The binder covered a two-part surface of SsrA-binding protein (SmpB), the partner of tmRNA in bacterial ribosome rescue. One part was a patch of strands presenting aromatic and charged side chains. The other was the C-terminal helix, with exposed hydrophobic residues among its many charges. All structures and binding effects described here were predicted by computation, and none was measured.

Target sequence: MRIADNKKAIFNYHIEERFEAGMVLEGWEVKSVREGKVQLTDGYVVIRGGELFIIGCQINPLGTASTHVRPDSVRTKKLLMHKDEIRRLVGKVEQKGFTLVPLNMHWKAGKVKCEIGLAKGKGEHDKRDTIKDREGKREVERAMKSRSR

Starting binder, 92 residues: SDEEAAEAAYRRLKAAFDDLEDNYDPEQDSDPYVDLVFKNARGNIIAAYSYDRDEMDDVPEALRQGARIAARRGYRLELIHGGRVLESSKDN

Predicted structure:
């Protein structure tokens, strides 16, 4: 059962491959998710210490919860995926110029799941834009953390 | 020029980073990361990088080089902490 869609991602990206991950949520977040208080459009996925996290996934608290709790609607949320699958996905991001984007959240067997897309941009001139962005990503990657060898 | 735009963007990004670090309190359950996210002109994310507490000394140079690349290629570089954009290489 679908909770939220990232329609911006579907419109803007070519999705090469899809991965399903669990989500680590706090109790108040689960309650909000049941009420559909989720926005994914500004969300993104990062790799931290060999694990996956979704950032900018907004889960808004229910009115009653905010009275006694200090909820952070955009707190970083951990994604759950088998380590071998994470390793394969990381390799594709680093070697092939893909980006990780959240595509949707949904219920599966009573648990909240997030579908993640291995993505690259699309447009009317896909090949030229893809080449430019691949080159740009490579240049950025060389500049980021290259000094921490 | 692209160099002037890159330097202006770097100064804003660096100021936001410095303010974050000046106010960082690990006892407050603060997010120990900052993220650098690059978006192309269509707003699509082309890359995202996380820096933890042990890597914060690398962030100023990453911002400088990132701002330079962003200005030259027409990307938007965003500095993010706790899921919130602290500053961007462009005003929009």
């Amino acid at each position: 059962m679908r909770i939220a869609d990232n329609k911006k991602a579907i419109f803007n990206y070519h999705i090469e491959e899809r991965f399903e991950a669990g989500m680590v949520l706090e109790g108040w977040e689960v309650k909000s998710v049941r009420e559909g208080k989720v926005q994914l459009t500004d969300g993104y996925v990062v790799i931290r210490g060999g694990e996956l996290f979704i950032i900018g996934c907004q889960i808004n608290p229910l009115g009653t919860a905010s009275t006694h709790v200090r909820p952070d609607s955009v707190r970083t949320k951990k994604l759950l995926m088998h380590k071998d699958e994470i390793r394969r996905l990381v390799g594709k991001v680093e070697q092939k110029g893909f980006t990780l984007v959240p595509l949707n959240m949904h219920w599966k067997a009573g648990k909240v799941k997030c579908e993640i897309g291995l993505a690259k941009g699309k447009g009317e001139h896909d090949k030229r834009d893809t080449i430019k962005d691949r080159e740009g990503k490579r240049e950025v990657e060389r500049a980021m953390k290259s000094r921490s060898r | 020029s692209d160099e002037e735009a890159a330097e202006a963007a770097y100064r804003r990004l660096k100021a936001a980073f410095d303010d974050l670090e000046d106010n960082y309190d690990p006892e407050q359950d603060s997010d120990p990361y900052v993220d650098l996210v690059f978006k192309n002109a269509r707003g699509n994310i082309i890359a995202a990088y996380s820096y933890d507490r042990d890597e914060m000394d690398d962030v100023p140079e990453a911002l400088r080089q990132g701002a330079r690349i962003a200005a030259r290629r027409g990307y938007r570089l965003e500095l993010i902490h706790g899921g919130r954009v602290l500053e961007s290489s462009k005003d929009n």

The starting minibinder met target Tyr13, Tyr44, Arg48 and Thr99 on the strands, and target Glu139, Val140 and Met144 on the helix. Each variant was built on the baseline, the best design up to that point, and compared with it.

## Variant 1: E55Q, A62L

In the binder's second helix, Glu55 formed a salt bridge with target Lys145, and Ala62 rested on target Met144. Mutating both improved predicted binding, and the variant became the baseline. Gln55 traded the salt bridge for packing against target Ser148, while Leu62 stayed on the methionine. The larger leucine may have covered that hydrophobic side chain better, although neither mutation was tested alone.

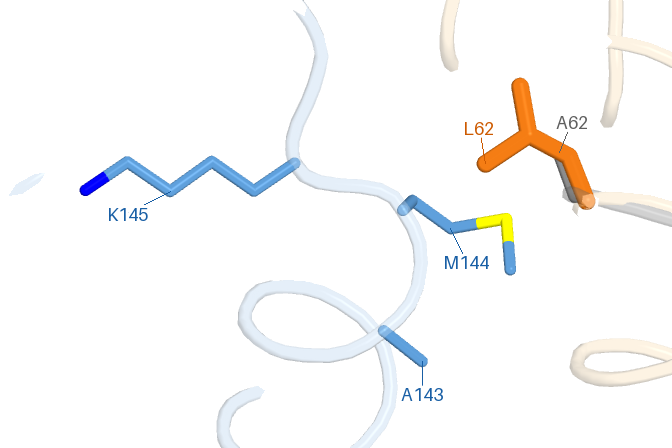
A62L beside target Ala143, Met144 and Lys145, with the old side chain in gray, the new one in orange and target residues in blue. In every panel, a dashed line is a polar contact in that particular model; a bond that most other predictions lack is treated as absent in the text.

## Variant 2: R73Y, I80V

Binder Arg73, in the second helix, touched target Gly136 and paired with Glu139, while Ile80, in the third strand, leaned on target Tyr44. The variant scored level with the baseline and was not kept. Tyr73 lay along target Lys132, Glu135 and Gly136 and hydrogen-bonded to Glu139, perhaps compensating for the salt bridge. The shorter Val80 hardly reached the target.

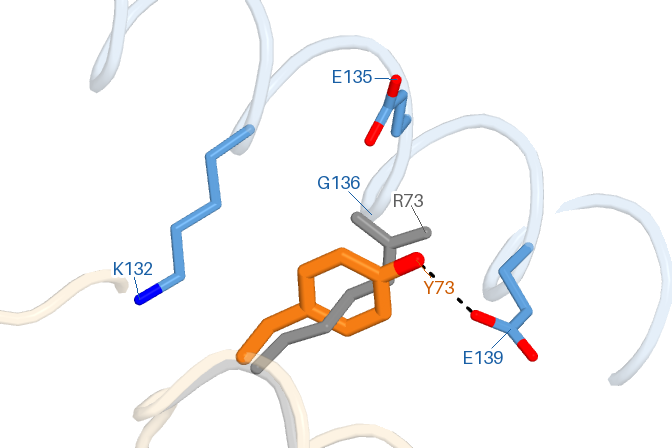
R73Y with target Lys132, Glu135, Gly136 and Glu139.

## Variant 3: G43Q, I45Y, I69D

In a binder loop, Gly43 grazed target Lys8, and Ile45 sat against target Tyr44 and Thr99, its backbone bonded to Tyr13. Helical Ile69 covered target Glu139 and Val140. Predicted affinity decreased sharply, and the variant was discarded. The binder adopted a different pose, with Gln43 making no lasting contact, Tyr45 reaching target Leu100 and Val101, and Asp69 displaced from its former partners. An acid facing a glutamate and a valine was one plausible cause.

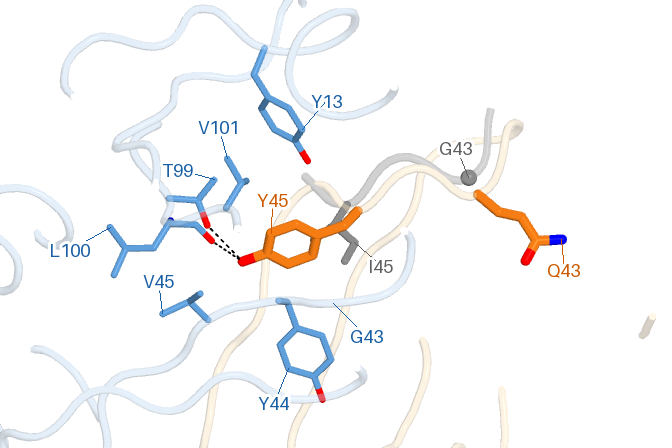
I45Y and G43Q, with the baseline overlaid, near target Tyr13, Tyr44, Thr99 and Val101.

## Variant 4: I69L, I80T

These mutations replaced the binder isoleucines lying on target Glu139 and Val140 (Ile69) and on target Tyr44 (Ile80). The result was inferior by the score and was dropped. Leu69 kept the same partners, but Thr80 only brushed the tyrosine, and binder Asp35 stopped packing against it. Polar threonine may have suited the ring less than valine had, or leucine's shape may have fitted the helix less well.

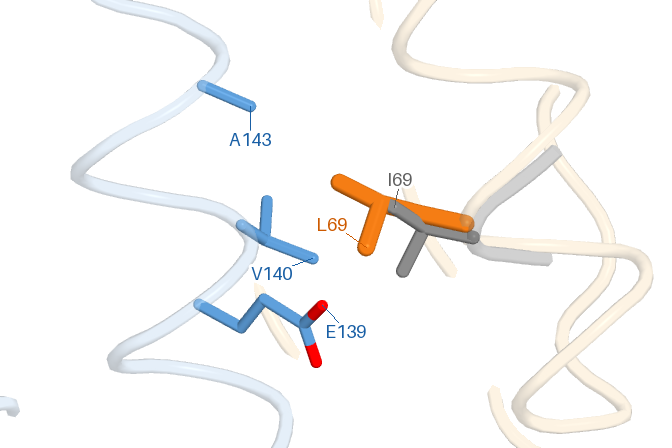
I69L with target Glu139, Val140 and Ala143.

## Variant 5: Y33L, S50A

Binder Tyr33, in a loop, and Ser50, in the second strand, both pressed against target Arg48, and the serine also hydrogen-bonded to it. This pair scored far below the baseline and was rejected. Leu33 lost steady contact, Ala50 shifted to target Val46, and the arginine's salt bridge passed from binder Asp35 to Asp52. An aromatic ring and a hydroxyl probably held its guanidinium group better than aliphatic side chains could.

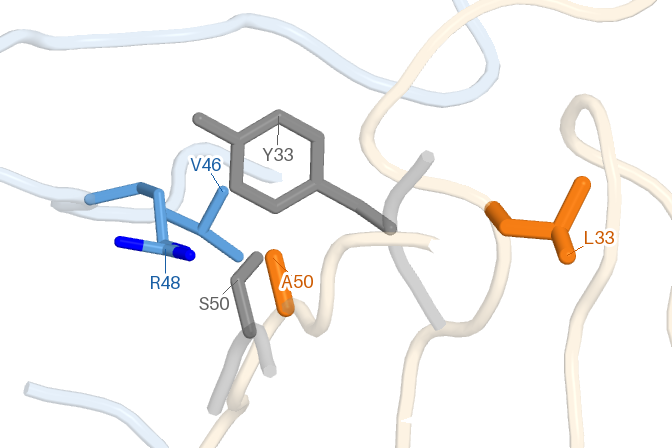
S50A and Y33L with target Val46 and Arg48.

## Variant 6: F38H, D58E

Phe38, in the binder's first strand, covered target Val140 and Met144, whereas helical Asp58 had no persistent partner. Predicted binding was essentially unchanged, so the baseline stood. His38 retained both contacts, and the longer Glu58 reached target Ser146 and the Arg147 backbone. These gains may have been offset elsewhere, as binder Asn40 lost its hydrogen bond to target Asp133.

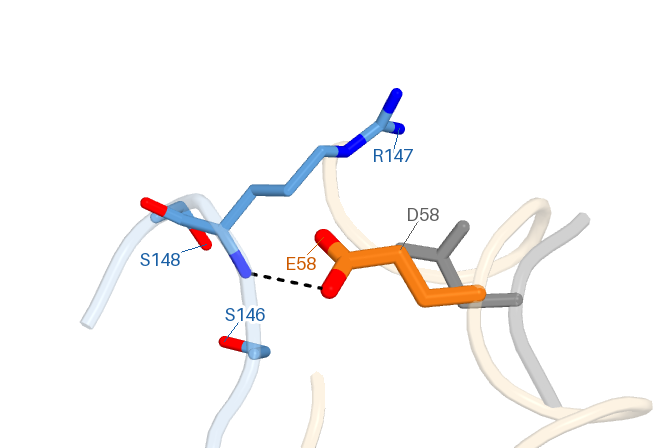
D58E with target Ser146, Arg147 and Ser148.

## Variant 7: D29Q, A48P

Binder Asp29 occupied a loop with no stable target contact, and Ala48, in the second strand, touched target Tyr44. Predicted affinity increased, and both mutations were carried forward. Gln29 remained unengaged, while Pro48 contacted target Val46 as well as Tyr44. The proline ring may have added nonpolar surface and stiffened the backbone, though its effect was not isolated.

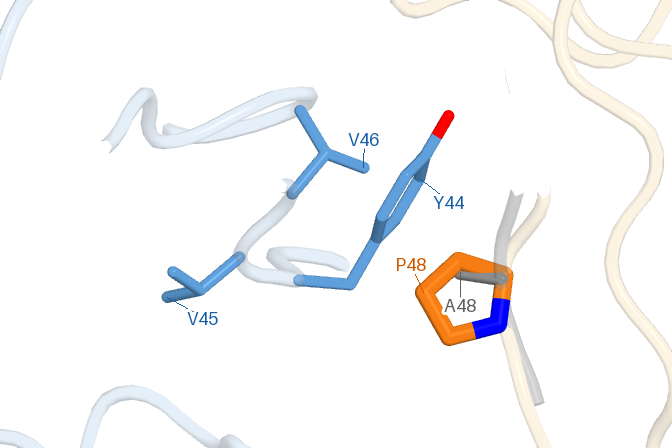
A48P with target Tyr44, Val45 and Val46.

## Variant 8: D31Q, V37Y, F38N

Binder Asp31 hydrogen-bonded from its loop to target Thr76. In the first strand, Val37 met target Tyr44, and Phe38 met target Val140 and Met144. The variant was far inferior by the score and was abandoned. Its placement on the target was too uncertain for contacts to be assigned. Lost charge, crowding by Tyr37 or reduced hydrophobic cover could each have contributed.

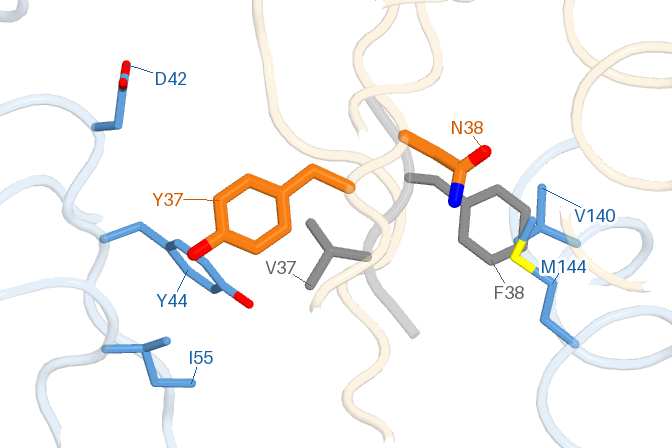
F38N and V37Y with target Asp42, Tyr44, Ile55, Val140 and Met144.

## Variant 9: L20Y, E21L, E87A

Leu20 and Glu21, in the binder's first helix, and Glu87, in its fourth strand, all lacked consistent contact with the target. The triple mutant scored above the baseline and replaced it. The new side chains were equally uninvolved, but binder Asp31 gained a salt bridge to target Arg48, and the binder's Ile46 backbone bonded to target Lys137. Any benefit was presumably indirect, since local contacts did not explain it.

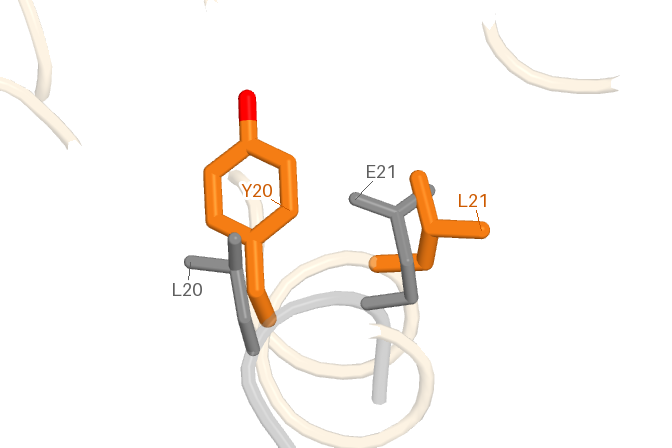
L20Y and E21L, with no target residue near enough to be drawn.

## Variant 10: S30E, Y51I

Binder Ser30 was a loop residue without a regular partner, while Tyr51, in the second strand, hydrogen-bonded to the backbone of target Met144. Predicted binding was reduced, and the mutations were not retained. Neither new residue held a contact with the target. Isoleucine lacks tyrosine's reach and hydroxyl, so the missing bond was a likely contributor.

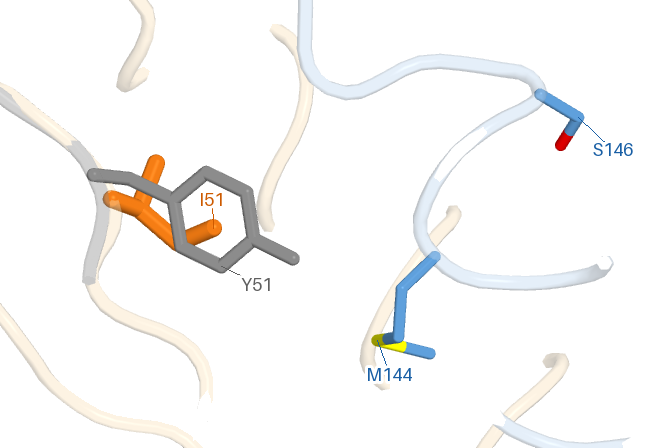
Y51I with target Met144 and Ser146.

## Variant 11: D31S, N44H

By now binder Asp31 engaged both Arg48 and Thr76 of the target, and the binder's loop residue Asn44 lay against target Asn12 and Tyr13. Predicted affinity decreased steeply, leaving the baseline in place. His44 preserved its contacts and bonded to the target's Asn12 backbone, but Ser31 scarcely touched the arginine. Losing the carboxylate seemed the likelier cause, in keeping with variant 8.

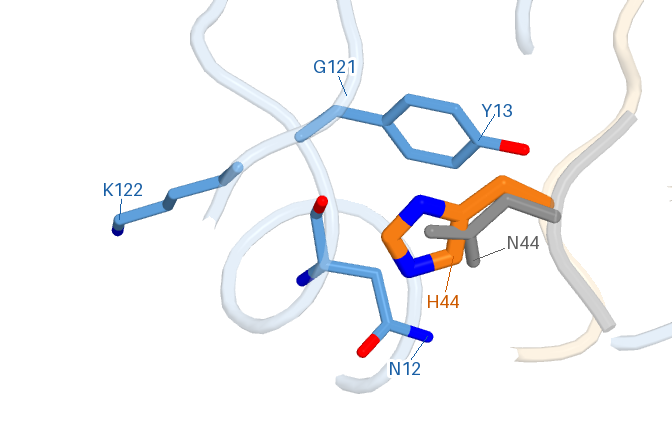
N44H with target Asn12, Tyr13, Gly121 and Lys122.

## Variant 12: I45F, I80R

Binder Ile45 and Ile80 both contacted target Tyr44, with Ile45 also touching target Thr99. The variant scored below the baseline and was set aside. Phe45 kept the backbone bond to target Tyr13 but left Thr99 for Asp42 and Gly43. Arg80 stayed on the tyrosine and formed a salt bridge with target Asp42. The new charge pair apparently could not make up for the altered packing.

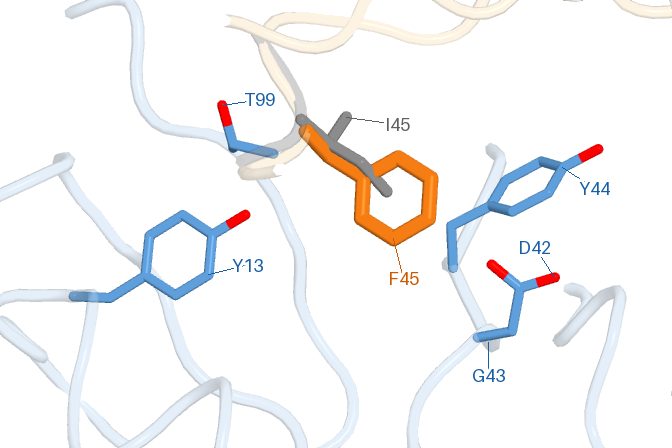
I45F with target Tyr13, Asp42, Gly43, Tyr44 and Thr99.

## Variant 13: F38S, I80V

Both mutations shortened binder side chains: Phe38 on target Val140 and Met144, and Ile80 on target Tyr44. The score showed no clear difference, and neither was adopted. Ser38 touched only the valine, and Val80 again made marginal contact. Binder Leu36 now packed against target Met144, which may have made the phenyl ring dispensable.

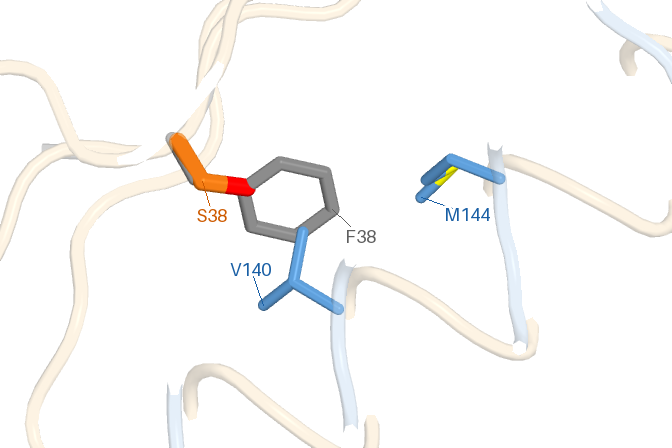
F38S with target Val140 and Met144.

## Variant 14: A71Q, R73Y

In the binder's second helix, Ala71 had no steady partner, while Arg73 contacted target Gly136, Glu139 and the Lys132 backbone. Predicted affinity stayed about the same, as did the baseline. Gln71 found no partner, and Tyr73 repeated its contacts from variant 2. This position therefore appeared to accept a hydrogen-bonding ring in place of a positive charge.

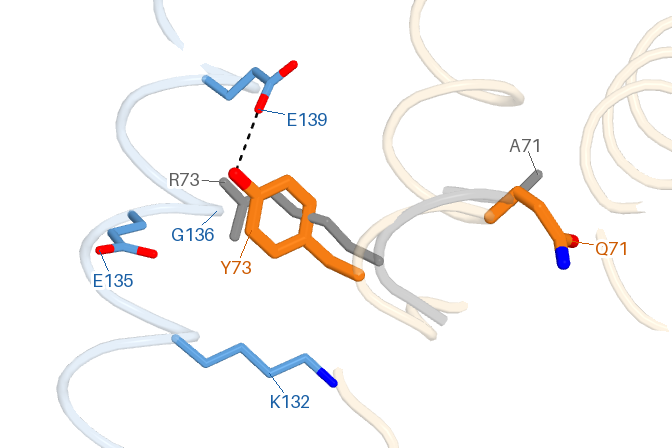
R73Y and A71Q with target Lys132, Glu135, Gly136 and Glu139.

## Variant 15: L36E, Y49F, R84F

All three sites lay in binder strands. Leu36 skimmed target Met144, and Tyr49 covered target Val140, Glu141 and Met144 while bonding to the Glu141 backbone. Arg84 paired with target Asp72 and touched Val74. Predicted binding was greatly reduced, and the variant was discarded. Glu36 remained peripheral, and Phe49 kept the packing without the hydrogen bond. Phe84 lay on target Gln58 and Val74, with the salt bridge gone. Binder Asp31 and Tyr33 both released target Arg48, suggesting that disruption of this polar region was costly.

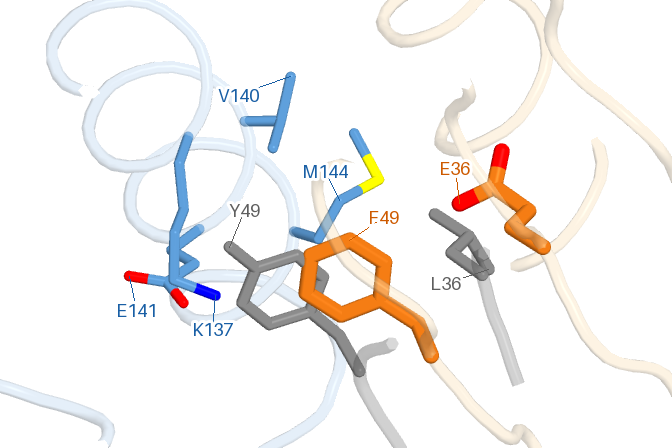
Y49F and L36E with target Lys137, Val140, Glu141 and Met144.

## Variant 16: S30A, Y75F

Of these binder loop residues, Ser30 had no regular contact, and Tyr75 rested on target Gly136 and Val140. The variant was on a par with the baseline by the score and was not pursued. Ala30 stayed unengaged, and Phe75 kept the same packing, implying that the hydroxyl mattered little here.

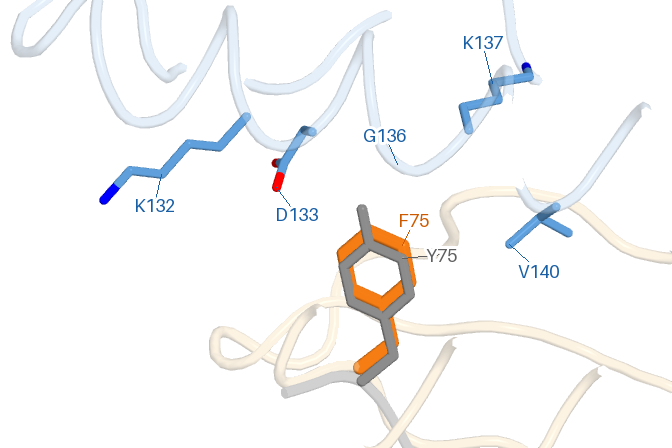
Y75F with target Lys132, Asp133, Gly136, Lys137 and Val140.

## Variant 17: I45V, R72L

Binder Ile45 packed against target Tyr44 and Thr99, and helical Arg72 formed a salt bridge with target Glu139. The double mutant scored far below the baseline and was rejected. Val45 retained only its backbone bond to target Tyr13, and Leu72 was almost out of contact with the glutamate. Valine was probably too short for the site, and leucine could not pair with an acid, but the two losses were not separable.

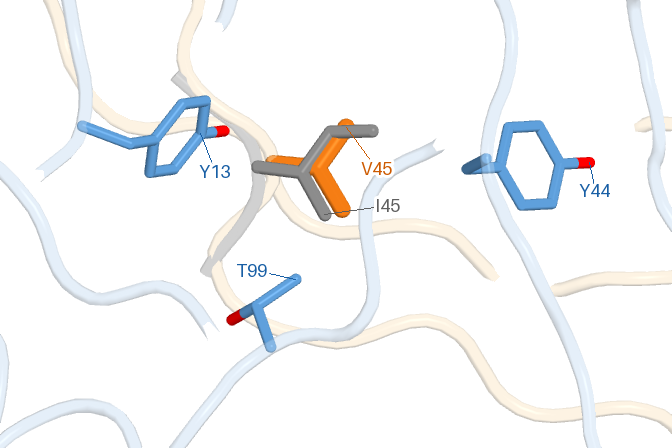
I45V with target Tyr13, Tyr44 and Thr99.

## Variant 18: Y49F, D54Q

Binder Tyr49 lay over target Val140, Glu141 and Met144, bonded to the Glu141 backbone, while Asp54, in the second helix, made no lasting contact. The variant proved superior by the score and became the baseline. Phe49 preserved the packing, and Gln54 lightly touched target Ser148 and Arg149. Binder Gln55 and Asp58 gained contacts with target Ser146, so closer engagement of the target's tail may have helped. The result also suggested that the decline in variant 15 arose from L36E or R84F rather than Y49F.

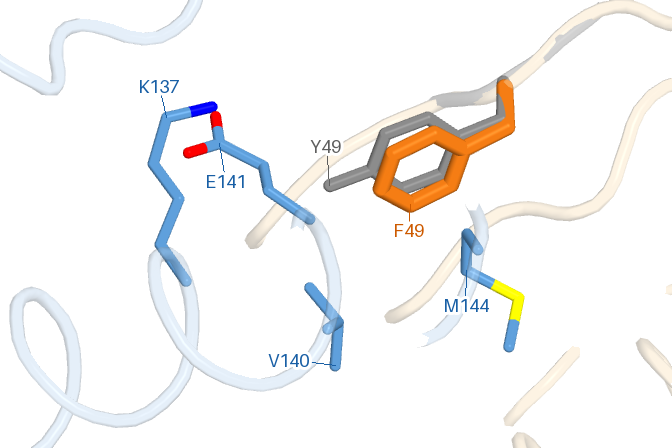
Y49F with target Lys137, Val140, Glu141 and Met144.

## The resulting design

Variant 18 was the best design overall, scoring far above the start with a confidently modelled interface. It carried L20Y, E21L, D29Q, A48P, Y49F, D54Q, E55Q, A62L and E87A.

Final sequence: SDEEAAEAAYRRLKAAFDDYLDNYDPEQQSDPYVDLVFKNARGNIIAPFSYDRQQMDDVPELLRQGARIAARRGYRLELIHGGRVLASSKDN

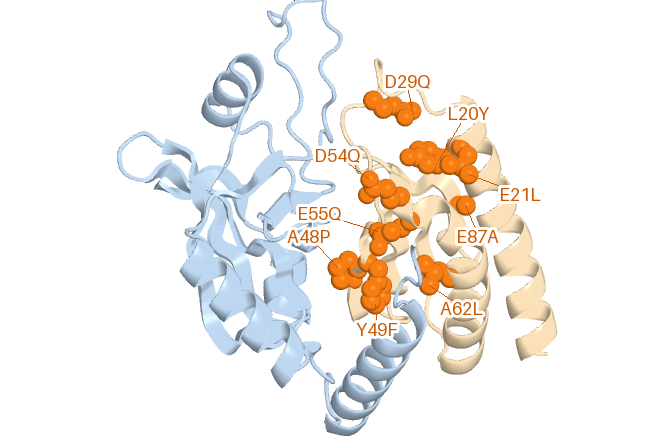
The final complex, with the target in pale blue, the binder in pale orange and side chains differing from the start as orange spheres.

Because mutations always came in groups, preferences at single positions remained inferences. On the target's strands, the predictions favored surrounding Arg48 with binder acids at 31 and 35, an aromatic ring at 33 and a hydroxyl at 50, with binder Arg84 paired to nearby target Asp72. Around target Tyr44 they favored compact nonpolar side chains: Val37, Pro48, isoleucine or valine at 80, and especially Ile45, whose larger and smaller replacements all appeared in lower-scoring variants.

On the target's helix, the predictions favored covering Val140 and Met144 with binder Phe49, Leu62 and Ile69, keeping binder Arg72 opposite target Glu139, and bonding binder Tyr51 to the target backbone. Polar residues at binder positions 54, 55 and 58 suited the serine-containing tail. Position 38 tolerated histidine or serine, 73 tyrosine and 75 phenylalanine. The changes to avoid, by these predictions, were stripping the polar partners from target Arg48, resizing binder Ile45, removing the binder arginines at 72 or 84, and placing polar or charged side chains at 69 or 80.